# Recognizing the strands and loops of a sugar-binding domain

This site on a glycosyl hydrolase family 2 sugar-binding domain-containing protein from Planctomycetota mixes positively charged side chains, nonpolar patches and exposed backbone. A partner has to cover that uneven surface while making up for the water it displaces from polar groups. Here the partner is a 64-residue minibinder.

Target sequence: MDRHRIYLRQPWIVSESREGKILQRRFHTPSGLTDRSRVWLILESVPAPADVQLNGRMISLEENRPNGGDQSVYRADITDLLDTSSNLVIIRFHFREASSQFGSVRKGSEELPGVGGKVYLEIWET

Starting binder sequence: QYVEATLLSSERLGDYLYLYFELPNGRNVDVIIELDENGNALEYYDQDEDDKEYKPKLYKVIEQ

Folding the sequences together gives this model.
């Protein structure tokens, strides 16, 4: 049984500061949510994030390393942090060398610009 | 062809304008427009919450 995924595709606003590389994006609260719905924010195959904010609140992410590999999955239940309509997600990464490891940059790509990996929502019904 | 959509609201973040649409079946579509310094559209992107792959569509805005 497939869970419903909504990829937060490009574009992302990318900026850099003394504190690291910052990626920002807005998204609309998914339609059809009920009191039984749970929404998870998933960061897959990304470098370890320094922090993640949703709507101005810091989010605690759970980290998993499938099969002990180098690629981690970071996730959080954000159901109670969603606004009624528009949301702002901000992901800060530590400063990283060379962008040679980021994926292909194309219109509507699931890959994070300059960083690689993917960010998506996963919706569960209880 | 065109997909009918009702504009719910809009927001700006940097050089991007987010338009939030509702389709007749109740699903959401986010249309994101990249703007130049004069406010002209440079590019647009869409995020249909049901699509498993990126296939940009054209939308016909329905007046409320």

All structures and binding effects below are computed, and none has been tested by experiment. Each design is compared with the template, the best design up to that point.

## Q47D

Binder Q47, on the fourth strand, hydrogen-bonds to the backbone of target Y7 and R9 and rests against R9. With aspartate here, the design ranks worse, and no reliable bound arrangement emerges. Aspartate is shorter and cannot donate a hydrogen bond, so it probably cannot take over the amide's role.

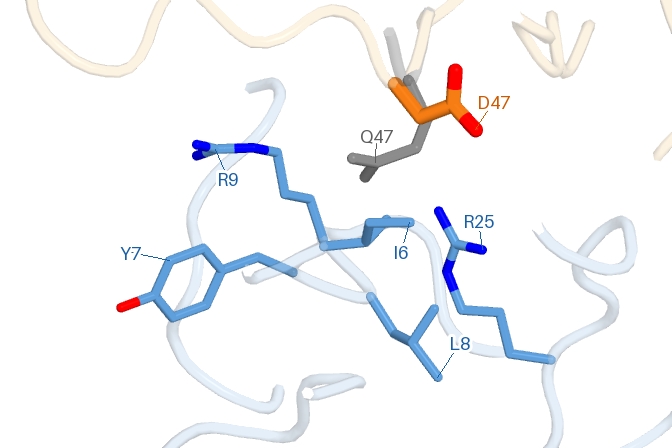
Q47D laid onto the template's pose near target Y7 and R9, with the old side chain gray, the new one orange and target residues blue. Dashes in these pictures mark polar contacts in a single prediction; the text follows the consensus of the predictions, so the two can differ.

## R27K and Y45W

Binder R27 only grazes target S31, while binder Y45 lies against target P11 and K107. Together, the replacements are predicted to improve binding, and this design becomes the template. K27 and W45 keep the same partners. The larger indole may cover the proline ring and lysine chain more fully, but the gain cannot be assigned to either replacement alone.

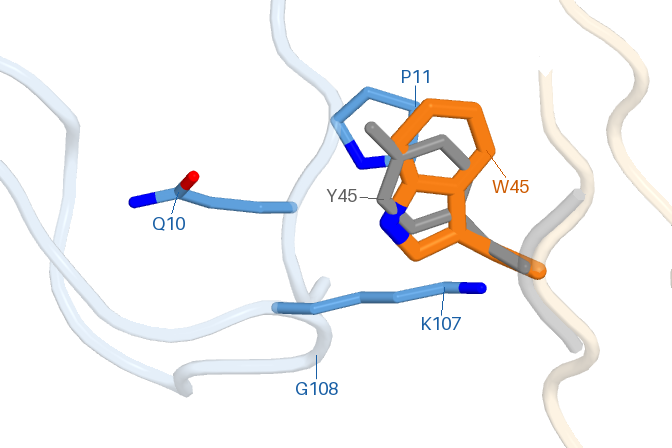
Y45W beside target P11 and K107.

## D30E

On the third strand, binder D30 hydrogen-bonds to the backbone of target H28. Lengthening it to glutamate leaves the ranking about the same, so D30 stays. E30 forms a salt bridge with target R25 instead. Binder Y18 and Y20 gain backbone hydrogen bonds, but Y20 loses target S86, and these gains and losses appear to cancel.

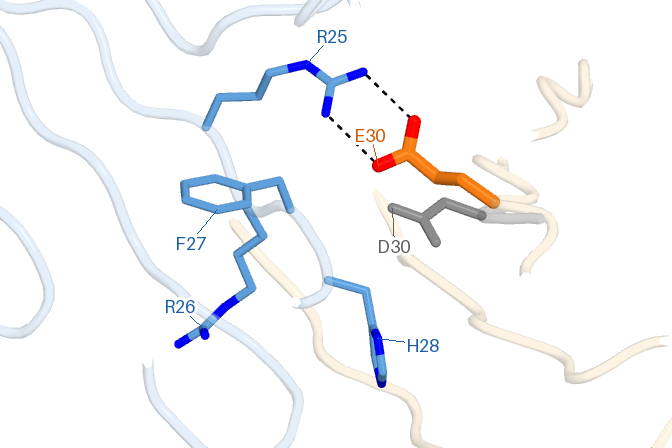
D30E near target R25 and H28.

## W45N

The template's W45 covers target P11 and K107. The modelled interaction gets weaker with asparagine, and the binder's placement becomes uncertain. A small polar amide likely offers too little surface to this nonpolar patch.

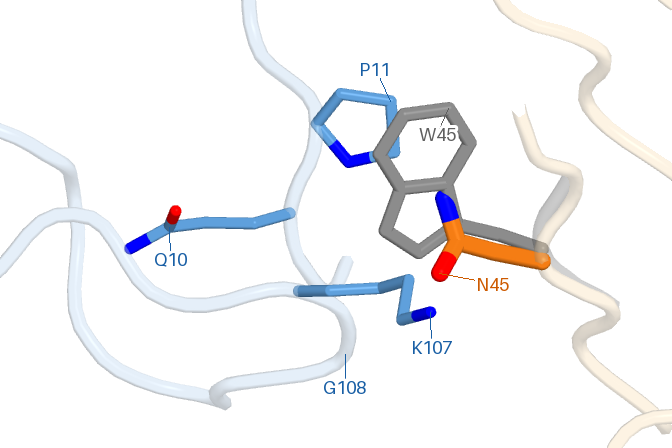
W45N with target P11 and K107.

## G26N

Binder G26 makes only glancing contact with target S31. The asparagine design ranks worse and has no dependable pose. So faint a contact does not explain the result, though the binder's fold may need a backbone conformation that glycine adopts more easily.

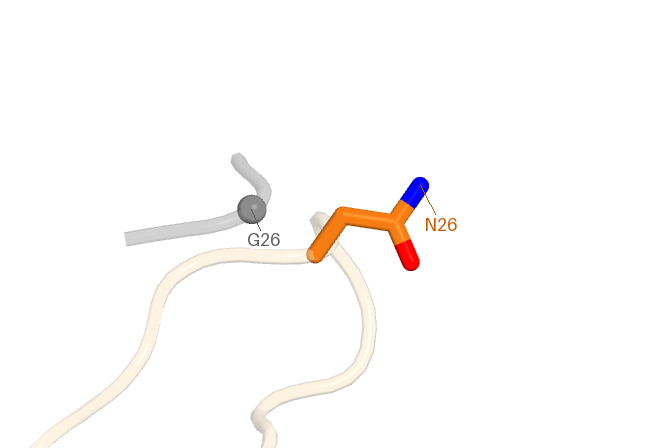
G26N, with no target residue close enough to be drawn.

## W45R

Arginine now takes the place of binder W45, the ring against target P11 and K107. This design is predicted to bind worse, and its position on the target is unresolved. Arginine is large but lacks the indole's broad nonpolar face, and its charge may also repel K107.

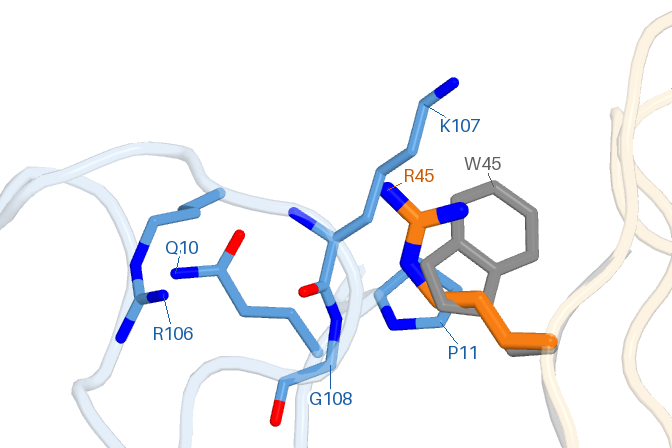
W45R near target P11, R106 and K107.

## E49K

Binder E49, in a loop, touches target I6 and hydrogen-bonds to both the side chain and backbone of target S31. Its own backbone bonds to target H4. Lysine is predicted to impair binding severely, and no trustworthy complex is obtained. Unable to accept hydrogen bonds, its side chain probably cannot stand in for the carboxylate at S31.

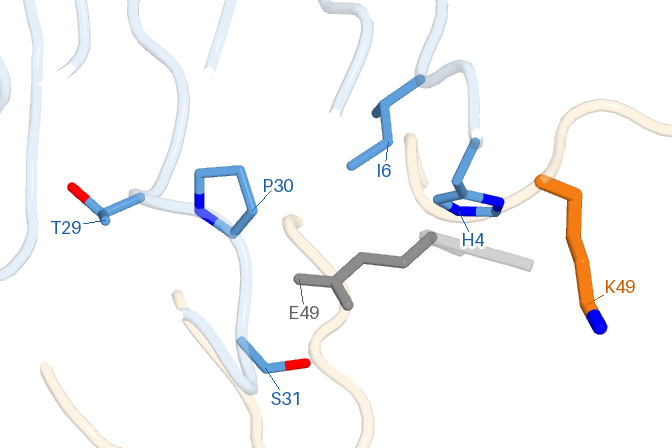
E49K laid onto the template's pose near target H4, I6 and S31.

## D51Q

In the same loop, binder D51 just brushes target R9. Glutamine makes no appreciable difference to the ranking and is not kept. Q51 is equally marginal to the interface, which suggests that removing the charge achieves little by itself.

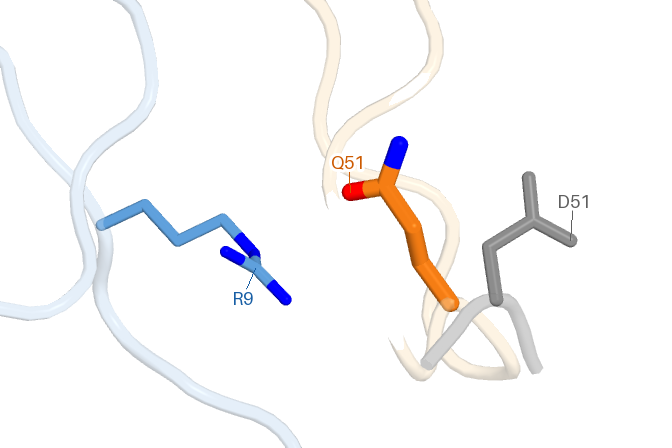
D51Q beside target R9.

## N28I

Binder N28, on the third strand, lies against target H28 and hydrogen-bonds to it and to the backbone of target T29. With isoleucine the design is predicted to bind far better, and it becomes the template.

I28 gives up the hydrogen bonds but stays against the histidine, while binder D51 settles onto target Y7. The original bonds may have barely repaid the cost of stripping water from the amide. Isoleucine pays little such cost and also suits a strand conformation.

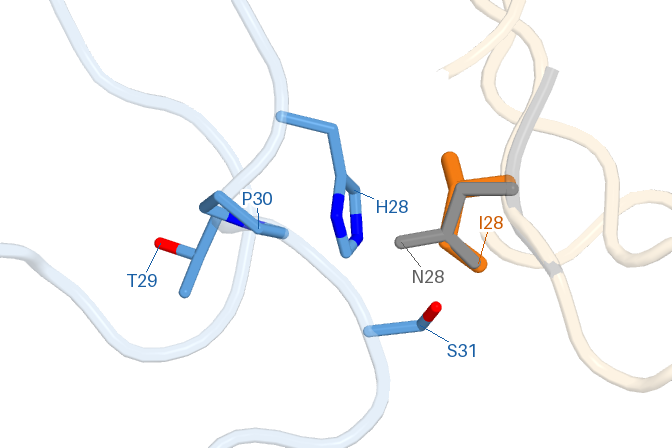
N28I near target H28 and T29.

## Y44G

Binder Y44, on the fourth strand, hydrogen-bonds to target K107 through its backbone. The modelled interaction gets much weaker with glycine. G44 holds no lasting contact with the target, and a salt bridge gained between binder E11 and target R26 does not compensate. Glycine has the same backbone bonding groups, so the likely cause is a looser, less well supported strand.

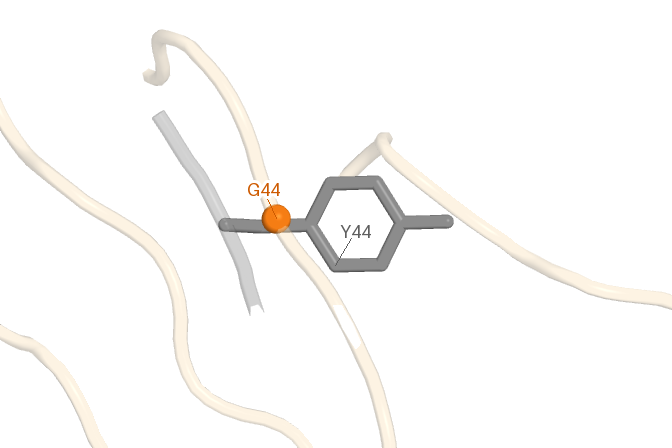
Y44G, with no target residue within drawing range.

## Y18F

On the second strand, binder Y18 leans on target R26 and hydrogen-bonds to its backbone. Phenylalanine ranks worse. The ring still meets R26, but the hydrogen bond is gone with the hydroxyl, which suggests that this bond is worth its desolvation cost.

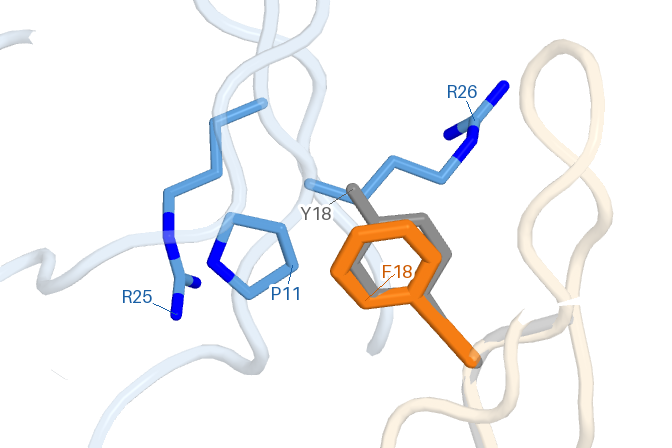
Y18F near target R25 and R26.

## Q47Y

Tyrosine replaces binder Q47, which rests on target R9 and bonds to the backbone of Y7 and R9. The design is predicted to bind far worse. Y47 touches target R9 and G108 and bonds to the backbone of Q10, but the original hydrogen bonds vanish, and binder Y44 and Y54 lose target K107. The bulky ring seems unable to reproduce the amide's fit.

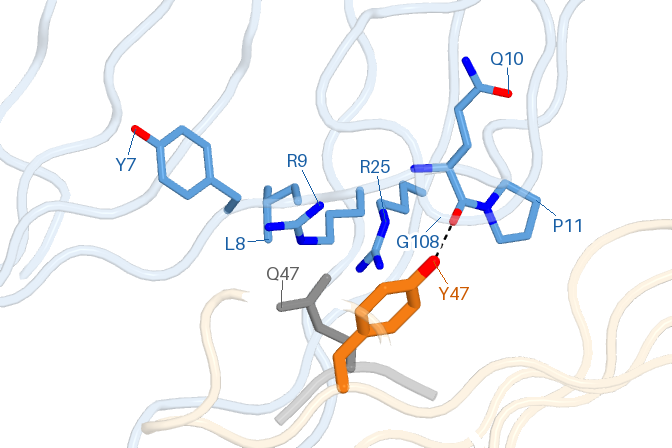
Y47 and the original Q47 among target Y7, R9, Q10 and G108.

## Q47I

Isoleucine is next in place of binder Q47 and its bonds to the target's Y7 and R9 backbone. Predicted binding falls sharply. I47 keeps contact with R9 but makes no hydrogen bond. The binder regains the E11 salt bridge while losing contacts with target Y7 and K107. With aspartate, tyrosine and isoleucine all ranking lower, the position appears to need glutamine's reach and neutral amide.

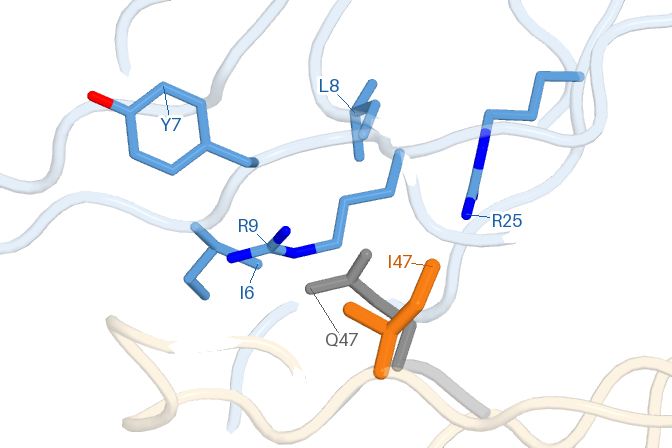
Q47I beside target Y7 and R9.

## E53R

Binder E53 sits in a loop without a persistent target contact. Reversing its charge is predicted to impair binding. R53 finds no partner either, while binder Y44 loses target K107 and binder Y54 loses both K107 and G108. The effect seems indirect, perhaps from added positive charge facing a basic surface.

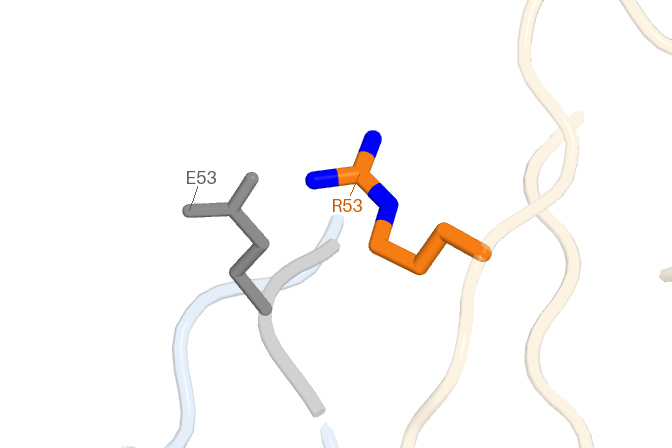
E53R with the old binder laid onto the new pose and no target residue near enough to be drawn.

## E49M

In the current template, binder E49 touches target I6, P30 and S31 and hydrogen-bonds to H4 and S31. Methionine ranks far worse. M49 lies against target I6 and F27 but makes none of the hydrogen bonds, and other binder residues lose target Y7 and K107. As with lysine, the likely deficit is the carboxylate that holds this loop to S31.

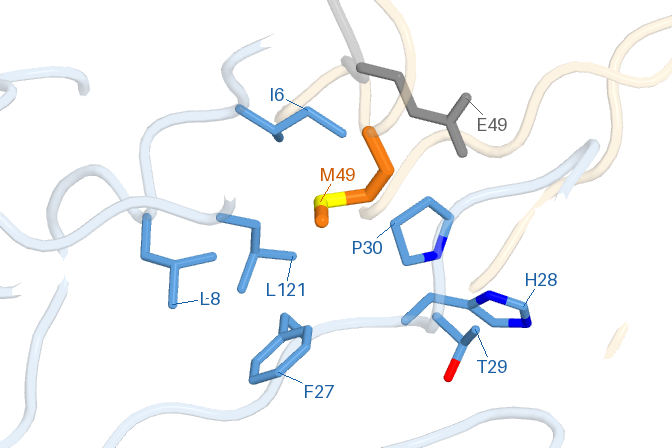
E49M near target I6, F27 and P30.

## D51N

Binder D51 now rests against target Y7. With asparagine the modelled interaction gets stronger, and the design becomes the template.

N51 hydrogen-bonds to the backbone of target R5 and Y7, and its own backbone bonds to target R9. Binder E53 gains a salt bridge with R9, although binder Y54 leaves target K107 and G108. The amide can donate hydrogen bonds, as aspartate cannot, and its short length may place it well. Glutamine made no such bonds, but it was tried on an earlier template, so length may not be the only difference.

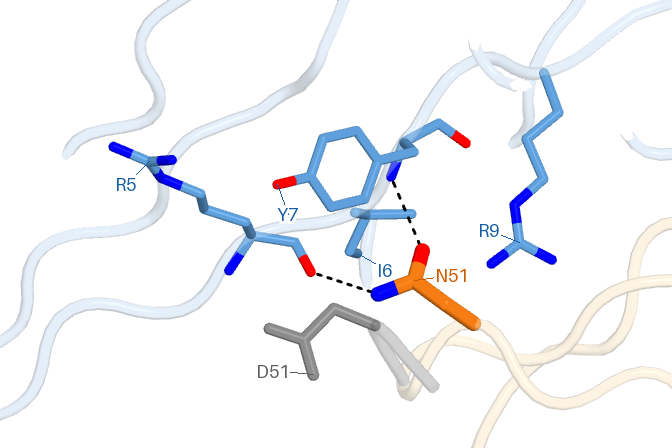
D51N beside target R5, Y7 and R9.

## The resulting binder

The best design carries R27K, N28I, Y45W and D51N. It ranks far better than the starting binder, and its interface is predicted with confidence.

Final binder sequence: QYVEATLLSSERLGDYLYLYFELPNGKIVDVIIELDENGNALEYWDQDEDNKEYKPKLYKVIEQ

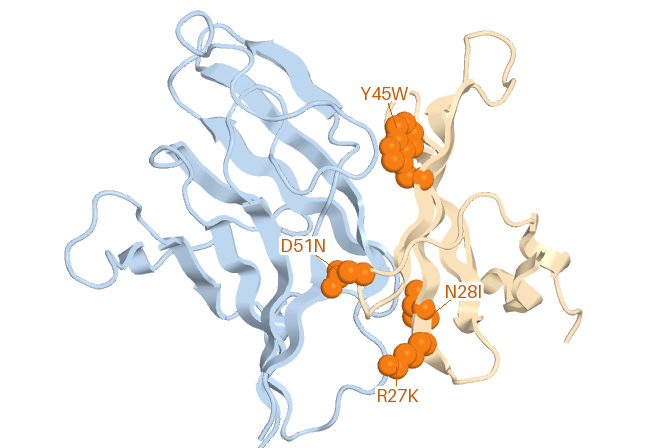
The final complex, with the target pale blue, the binder pale orange and the side chains that differ from the start as orange spheres.

## What this target wants from a binder

The predictions favor well-placed polar groups along the target's exposed backbone. Binder Q47 and N51 offer amides to the stretch from target R5 to Y7, E49 offers a carboxylate to target S31, and Y18 offers a hydroxyl to the backbone of target R26. At the backbone of target H28, binder D30 supplies a hydrogen bond, though glutamate ranks about as well.

Against the target's rings, the models favor nonpolar surface: binder I28 on target H28, and a large aromatic at binder position 45 over target P11 and K107. Binder E11, L13, Y16, Y20 and I32 complete the interface, but their preferences are untested.

The predictions disfavor positive charge at binder positions 45, 49 and 53, a small polar residue at 45, and any of the tested substitutes for Q47 or E49. They also favor keeping binder G26 and Y44, which probably support the binder's shape more than they grip the target.